Side-chain swaps in a minibinder against a Cthe-2314-like HEPN domain-containing protein

Target, from Pseudomonadota: MSRENASFHQLGVFVYSFQLVEREIEDIIVLLMNTDTEMVAILMSELDLSEKLKTVDVLLARFIDLRRGISEGYKAEFHKLVSRILKLCERRNDLVHSKYDTWQNIDGKLGLLRQNSKLRASKGLREELEEELLPEAFDGDVQSISDCLQELEKYRQRILGWHYDTDDADQRG

Starting binder: QDFDSDEKVELAIAFFEVLFELGVSPKDIKKAFKEFKKEAIKTGFFTEEQLEKLEKAIDELLQ

Modelled complex:
Amino acid sequence: MSRENASFHQLGVFVYSFQLVEREIEDIIVLLMNTDTEMVAILMSELDLSEKLKTVDVLLARFIDLRRGISEGYKAEFHKLVSRILKLCERRNDLVHSKYDTWQNIDGKLGLLRQNSKLRASKGLREELEEELLPEAFDGDVQSISDCLQELEKYRQRILGWHYDTDDADQRG
Amino acid sequence: QDFDSDEKVELAIAFFEVLFELGVSPKDIKKAFKEFKKEAIKTGFFTEEQLEKLEKAIDELLQ
Repeated sequence: MSRENASFHQLGVFVYSFQLVEREIEDIIVLLMNTDTEMVAILMSELDLSEKLKTVDVLLARFIDLRRGISEGYKAEFHKLVSRILKLCERRNDLVHSKYDTWQNIDGKLGLLRQNSKLRASKGLREELEEELLPEAFDGDVQSISDCLQELEKYRQRILGWHYDTDDADQRG
Repeated sequence: QDFDSDEKVELAIAFFEVLFELGVSPKDIKKAFKEFKKEAIKTGFFTEEQLEKLEKAIDELLQ
């Protein structure tokens, strides 16, 4: 096994997790539209992840409004979730538009040296500020996107329940 | 009355409204609707009445 840079692995996990987020969002849109994947794919074909996030936010709100018996609190909760994911998208874009070199700290631990090319240009002739990233630097990012994925799955299950529990709710009386 | 039938038309309208709000051009929205309608007819997803309601809403959206 070659020696792996754990900081690069953590960055990769974070970036890859957005593919999982996109899949969850697409699945939720399909459920909200109550149709097959092919019909929804026609409408989504030109949308990036941020546009899909804004779309699902509106569609869930409309779905809840049409059903009347679902708590208004779910709209606000989901909107906050979408907003958190959009901020993580900004973080991802910032990270992927940076330059990276491998680096070791004084204790011999492997990490990444991150340089933002726009920040260097804005500094002119001053020494550039660089960010030293050990694997732990990504713990918050990885945890945040993982939490968002879990919350999205909870909403996917919740929507499924709303589709199939409408008549059962009348029986509770 | 079939709430699922009315609901799917309303959510389809909402999707096209979102495309408009996201800045997708009227030309591209019409193109997307044309393909969506073709698939919906092929699968029988909407009744004729539902498709007319959807098409009217999209025409009004793009005025």

Every structure and binding outcome here is a computer prediction, not a measurement.

Candidate 1. Problem: The binder's Leu11 rests against target Arg62 and Phe63, and its Glu17 forms a salt bridge with Arg62. Suppose Leu11Phe and Glu17Arg are introduced. What happens to predicted binding? Solution: It weakens greatly, and the binder cannot be placed reliably. The ring may crowd the interface, or the new arginine may repel Arg62. The starting design stays.

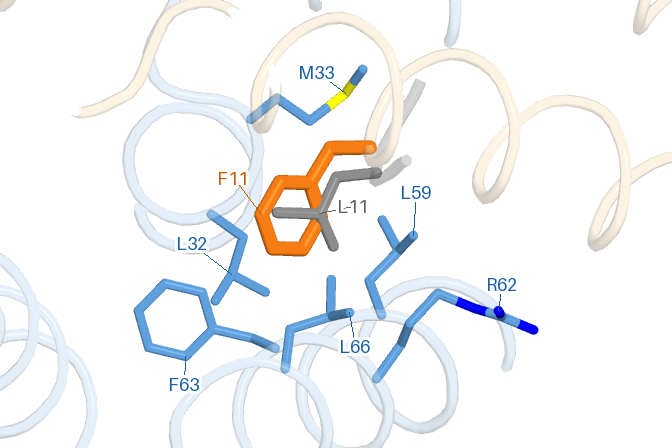
Leu11Phe near target Leu59, Arg62 and Phe63, with the old side chain gray, the new one orange and target residues blue. Each close-up shows one of several predicted models, with close polar atoms joined by dashes; the text follows the consensus of the predictions, so the two can differ.

Candidate 2. Problem: Binder Glu10 lies against target Leu66, and Phe16 against target Leu43. Is predicted binding better after Glu10Ile and Phe16Trp, or not? Solution: Not. It is far worse. Both new residues keep the same partners, but the binder's Phe15 loses target Leu47. The bulkier tryptophan may disturb its neighbor, though the contacts leave the size of the drop unexplained.

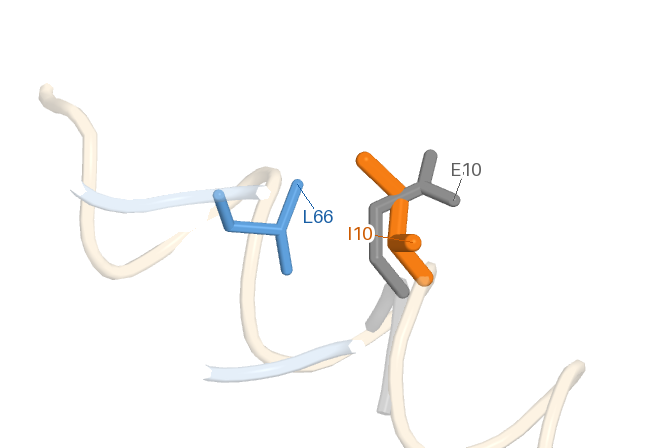
Glu10Ile beside target Leu66.

Candidate 3. Problem: Binder Leu11 meets target Arg62 and Phe63, while Phe36 covers target Met39 and Leu43. Would Leu11Ser with Phe36Leu be a gain or a loss for predicted binding? Solution: A large loss, with no dependable bound arrangement. Both swaps shrink a hydrophobic side chain, and serine adds polarity, so the target's oily surface is probably left poorly covered.

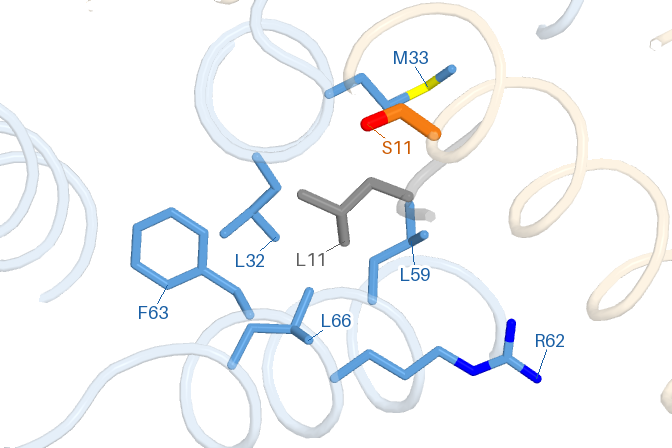
Leu11Ser near target Leu59, Arg62 and Phe63.

Candidate 4. Problem: Binder Leu11 touches target Arg62 and Phe63, and Val18 touches target Thr55 and Val58. With Leu11Val and Val18Ile, is the binder expected to bind less or more avidly than the best design so far? Solution: Much less avidly. Val11 meets target Met33 and Leu59 instead, and Ile18 adds Leu59. Binder Phe15 loses target Leu47, and Leu22 loses target Glu51. Small changes in shape seem enough to unsettle the helix's fit.

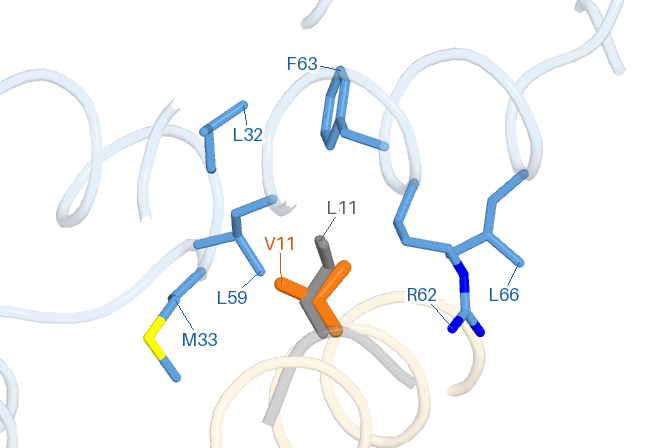
Leu11Val among target Met33, Leu59, Arg62 and Phe63.

Candidate 5. Problem: Binder Phe15 nestles among target Met33, Leu43, Met44, Leu47, Thr55 and Leu59, with Val18 against target Thr55 and Val58. Are Phe15Asn and Val18Trp bad news for predicted binding? Solution: Yes, very bad news, and the binder's position becomes uncertain. Polar asparagine likely cannot fill a hydrophobic pocket, and tryptophan may not fit where valine does.

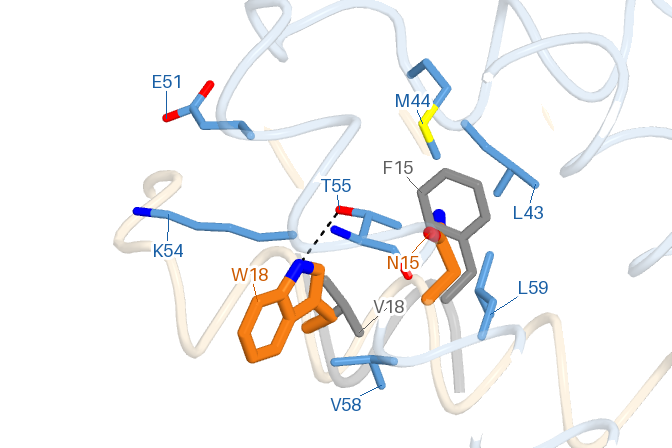
Phe15Asn and Val18Trp near target Leu43, Met44, Thr55, Val58 and Leu59.

Candidate 6. Problem: Binder Ala14 sits against target Arg62, and Val18 against target Thr55 and Val58. Suppose Ala14Trp and Val18Ile are introduced. How does predicted binding respond? Solution: It falls sharply, and no trustworthy complex emerges. Tryptophan may wedge the helices apart, but Val18Ile, shared with candidate 4, is also suspect.

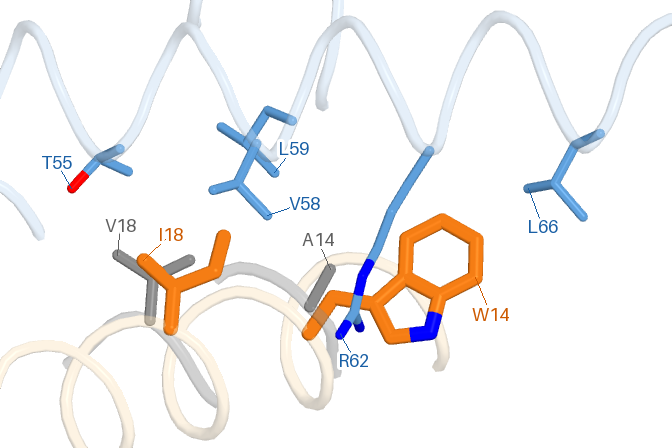
Ala14Trp and Val18Ile facing target Thr55, Val58, Leu59 and Arg62.

Candidate 7. Problem: Binder Glu39 touches target Met39 and Ile42, close to the target's acidic Asp36 and Glu38. The binder's loop residue Phe45 touches target Asn34, Thr35 and Met39. Is predicted binding better after Glu39Tyr and Phe45Tyr, or not? Solution: Better, yes. Tyr39 lies against all of those neighbors of Glu39 and hydrogen-bonds to Asp36. Tyr45 keeps Thr35 and Met39 and hydrogen-bonds to the target's Met33 backbone, although binder Phe15 loses Met33. Relief of charge repulsion plausibly helps, but neither swap is tested alone. Both carry forward into the new best design so far.

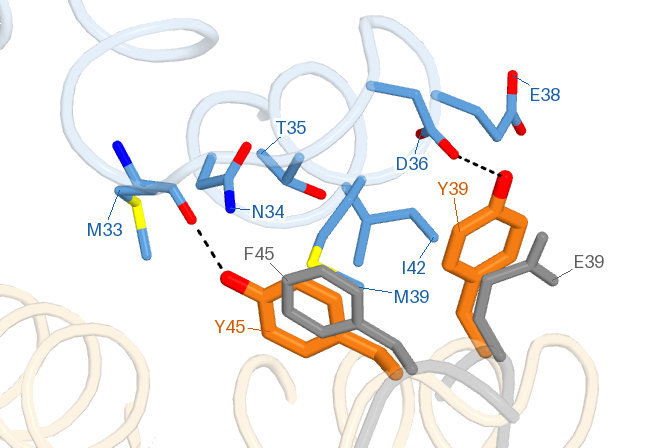
Glu39Tyr and Phe45Tyr beside target Met33, Asp36, Glu38, Met39 and Ile42.

Candidate 8. Problem: Binder Phe3 only grazes target Leu66, and Asp4 only grazes target Asn34. Would Phe3Leu with Asp4Asn be a gain or a loss for predicted binding? Solution: A loss. Leu3 has no lasting target contact, and Asn4 merely brushes Asn34 and target Arg67. Removing a negative charge near that arginine may be the cost, though such faint contacts explain little.

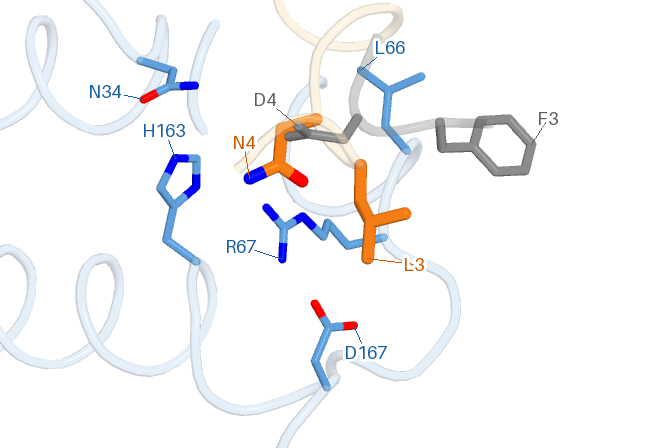
Phe3Leu and Asp4Asn near target Asn34, Leu66 and Arg67.

Candidate 9. Problem: Binder Phe3 and Ala12 make glancing contact with target Leu66 and Met33, respectively. Should Phe3Leu with Ala12Leu bind less or more avidly, in prediction, than the best design so far? Solution: Far less avidly. Leu3 again falls away from the target, while Leu12 presses against Met33. Binder Phe46 gains target Met39, but Tyr45 loses its hydrogen bond. The drop exceeds that of candidate 8, hinting that position 12 has little spare room.

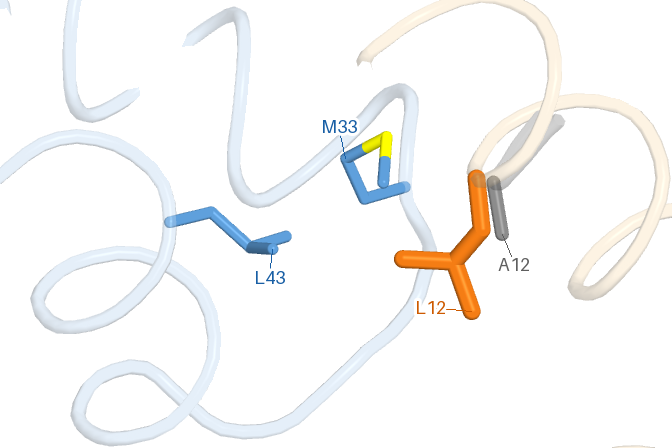
Ala12Leu beside target Met33 and Leu43.

Candidate 10. Problem: Binder Leu11 now contacts target Leu59, Arg62 and Phe63, while Glu35 skims target Ile42. Are Leu11Phe and Glu35Ser bad news for predicted binding? Solution: Yes, decidedly, and the binder finds no reliable placement. Glu35 seems peripheral and candidate 1 fares similarly, so an ill-fitting ring at position 11 is the likelier cause.

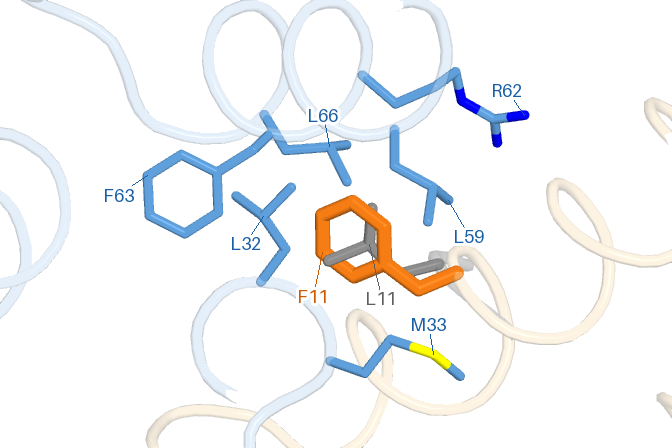
Leu11Phe among target Met33, Leu59, Arg62 and Phe63.

Candidate 11. Problem: Binder Glu7 touches target Phe63 and forms a salt bridge with target Arg67, while Ala14 abuts target Arg62. Suppose Glu7Ala and Ala14Met are introduced. What becomes of predicted binding? Solution: It weakens greatly. Ala7 loses steady contact, and Met14 reaches target Val58 and Leu59 as well as Arg62. The lost bridge could matter, but so could bulk at position 14, as in candidate 6.

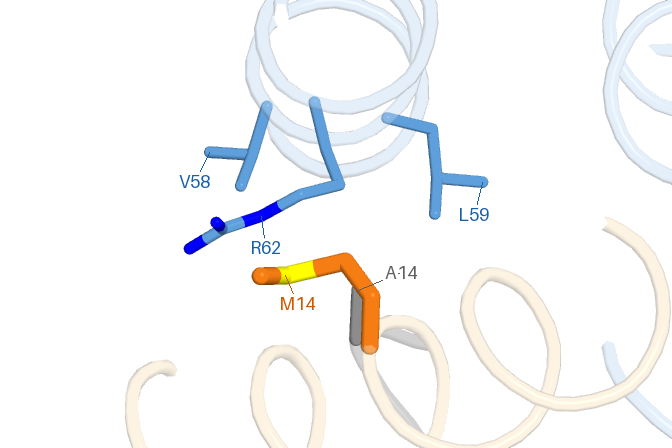
Ala14Met facing target Val58, Leu59 and Arg62.

Candidate 12. Problem: Binder Phe15 fills the pocket of target Leu43, Met44, Leu47, Thr55 and Leu59. Binder Tyr39 hydrogen-bonds to target Asp36 and touches Glu38, Met39 and Ile42. Is predicted binding better after Phe15Ile and Tyr39Ile, or not? Solution: Not. It is much worse. Ile15 trades Leu47 for target Met33, Ile39 loses Asp36, and binder Tyr45 loses its hydrogen bond. Binder Leu22, Glu35 and Ala40 gain contacts without making up the difference. Hydrophobicity alone apparently cannot replace one or both rings.

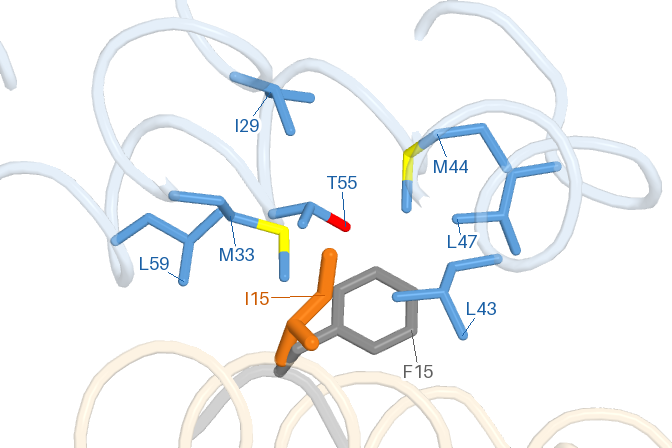
Phe15Ile among target Met33, Leu43, Met44, Leu47, Thr55 and Leu59.

Candidate 13. Problem: Binder Glu7 touches target Phe63 and pairs with target Arg67, and Glu17 pairs with target Arg62. Would Glu7Lys with Glu17Arg be a gain or a loss for predicted binding? Solution: Neither; it is about the same, so the best design so far stays. Lys7 touches target Leu66, Arg17 has no stable partner, and binder Phe15 loses target Leu47. Both salt bridges appear dispensable, perhaps because water weakens exposed charge pairs. That points toward Leu11Phe in candidate 1 and Ala14Met in candidate 11.

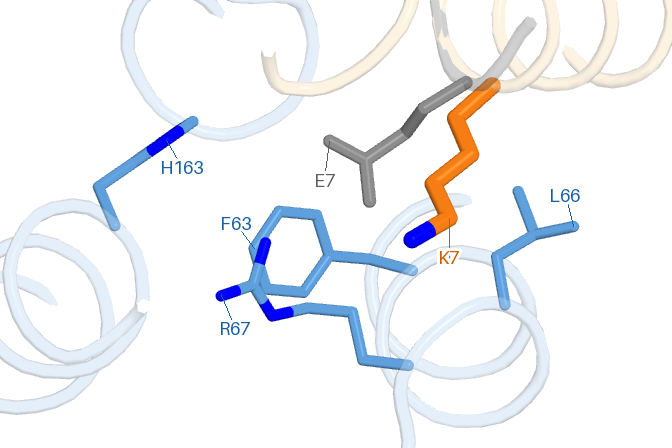
Glu7Lys near target Phe63, Leu66 and Arg67.

Candidate 14. Problem: Binder Lys8 lies along target Asn34, and Leu11 against target Leu59, Arg62 and Phe63. Is the candidate with Lys8Phe and Leu11Ala expected to bind less or more avidly than the best design so far? Solution: Far less avidly, with no convincing bound position. Alanine probably leaves a gap where leucine fits, and phenylalanine may suit the polar target loop poorly.

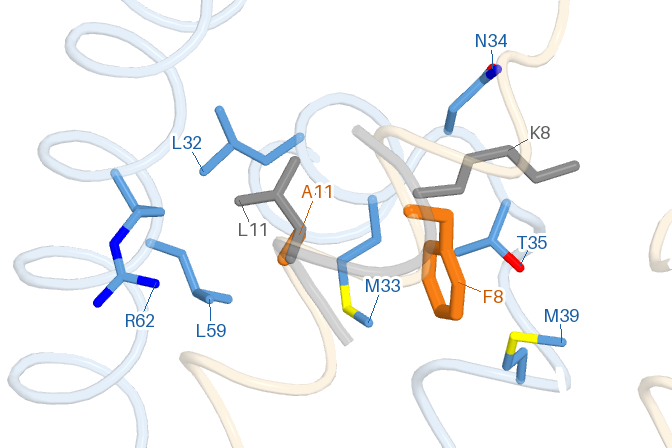
Lys8Phe and Leu11Ala, laid onto the earlier design's pose, near target Asn34, Leu59 and Arg62.

Candidate 15. Problem: Binder Lys8 touches target Asn34, while the binder's loop residue Val24 has no consistent target contact. Are Lys8Arg and Val24Thr bad news for predicted binding? Solution: No, they are good news. Arg8 hydrogen-bonds to the Asn34 backbone and touches target Thr35, while Thr24 stays clear. Binder Phe15 gains target Ile29 and Met33, and Tyr45 gains target Asp36 but loses its hydrogen bond. Arginine's reach and hydrogen-bond donors plausibly suit this loop, though an indirect effect of Thr24 remains possible. Both swaps join the best design so far.

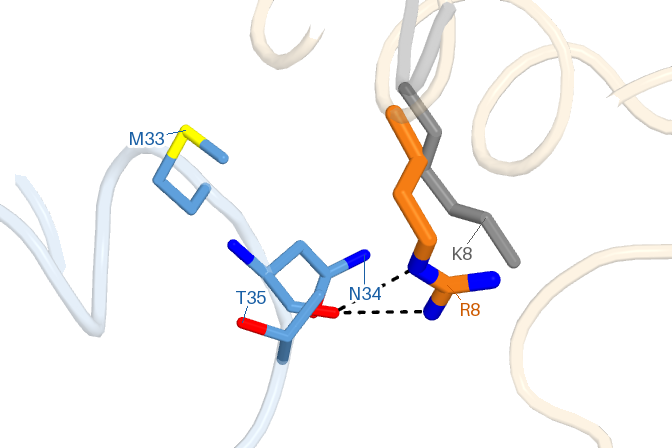
Lys8Arg beside target Met33, Asn34 and Thr35.

Candidate 16. Problem: Binder Leu22 rests against target Glu51 and Lys54, and binder Lys31 makes no regular target contact. Suppose Leu22Phe and Lys31Arg are introduced. What happens to predicted binding? Solution: It weakens. Phe22 keeps both partners and adds target Leu47, Arg31 remains uninvolved, and binder Arg8 loses target Thr35. The ring may shift the helix, but the contacts give no clear cause. Neither swap is kept.

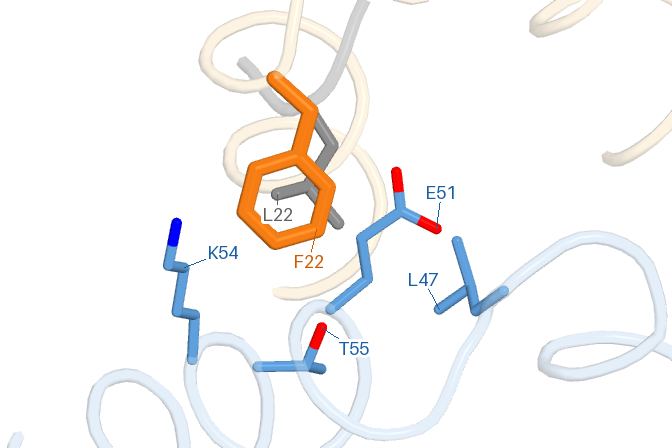
Leu22Phe near target Leu47, Glu51 and Lys54.

The best design overall is candidate 15, which carries Lys8Arg, Val24Thr, Glu39Tyr and Phe45Tyr and is predicted to bind better than the starting design.

Final binder: QDFDSDERVELAIAFFEVLFELGTSPKDIKKAFKEFKKYAIKTGYFTEEQLEKLEKAIDELLQ

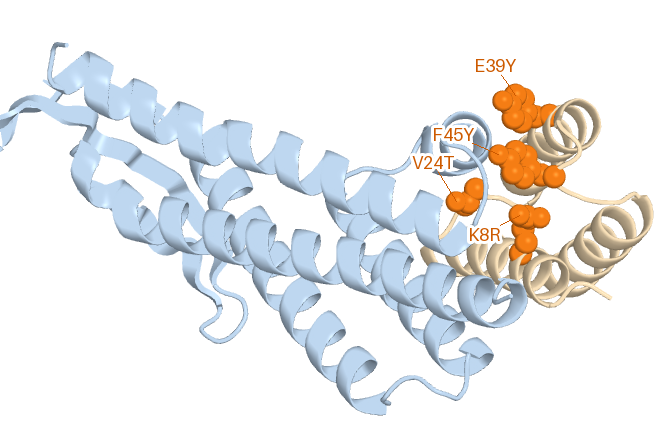
The final complex, with the target pale blue, the binder pale orange and the side chains changed from the start as orange spheres.

What does this target want from a binder? Because the swaps come in pairs, each preference is an inference. The predictions favor a closely fitted hydrophobic face on the first helix: leucine at 11 against target Met33, Leu59, Arg62 and Phe63, and phenylalanine at 15 in the pocket around target Leu43, Met44, Leu47 and Leu59. Around these, they favor small alanines at 12 and 14, valine at 18, leucine at 22, and phenylalanines at 16 and 36 over target Leu43.

Along the target's Asn34 to Ile42 stretch, the predictions favor side chains that offer both surface and polar groups: arginine at 8 and tyrosines at 39 and 45. The tyrosines' hydrogen bonds are absent from the final model, so their rings and the removal of an acid may matter more. The binder's salt bridges from 7 and 17 seem negotiable.

The predictions argue against resizing Leu11, replacing the ring at 15, enlarging 12, 14 or 18, and placing a negative charge beside target Asp36 and Glu38. Added contacts help little if they come at the expense of fit.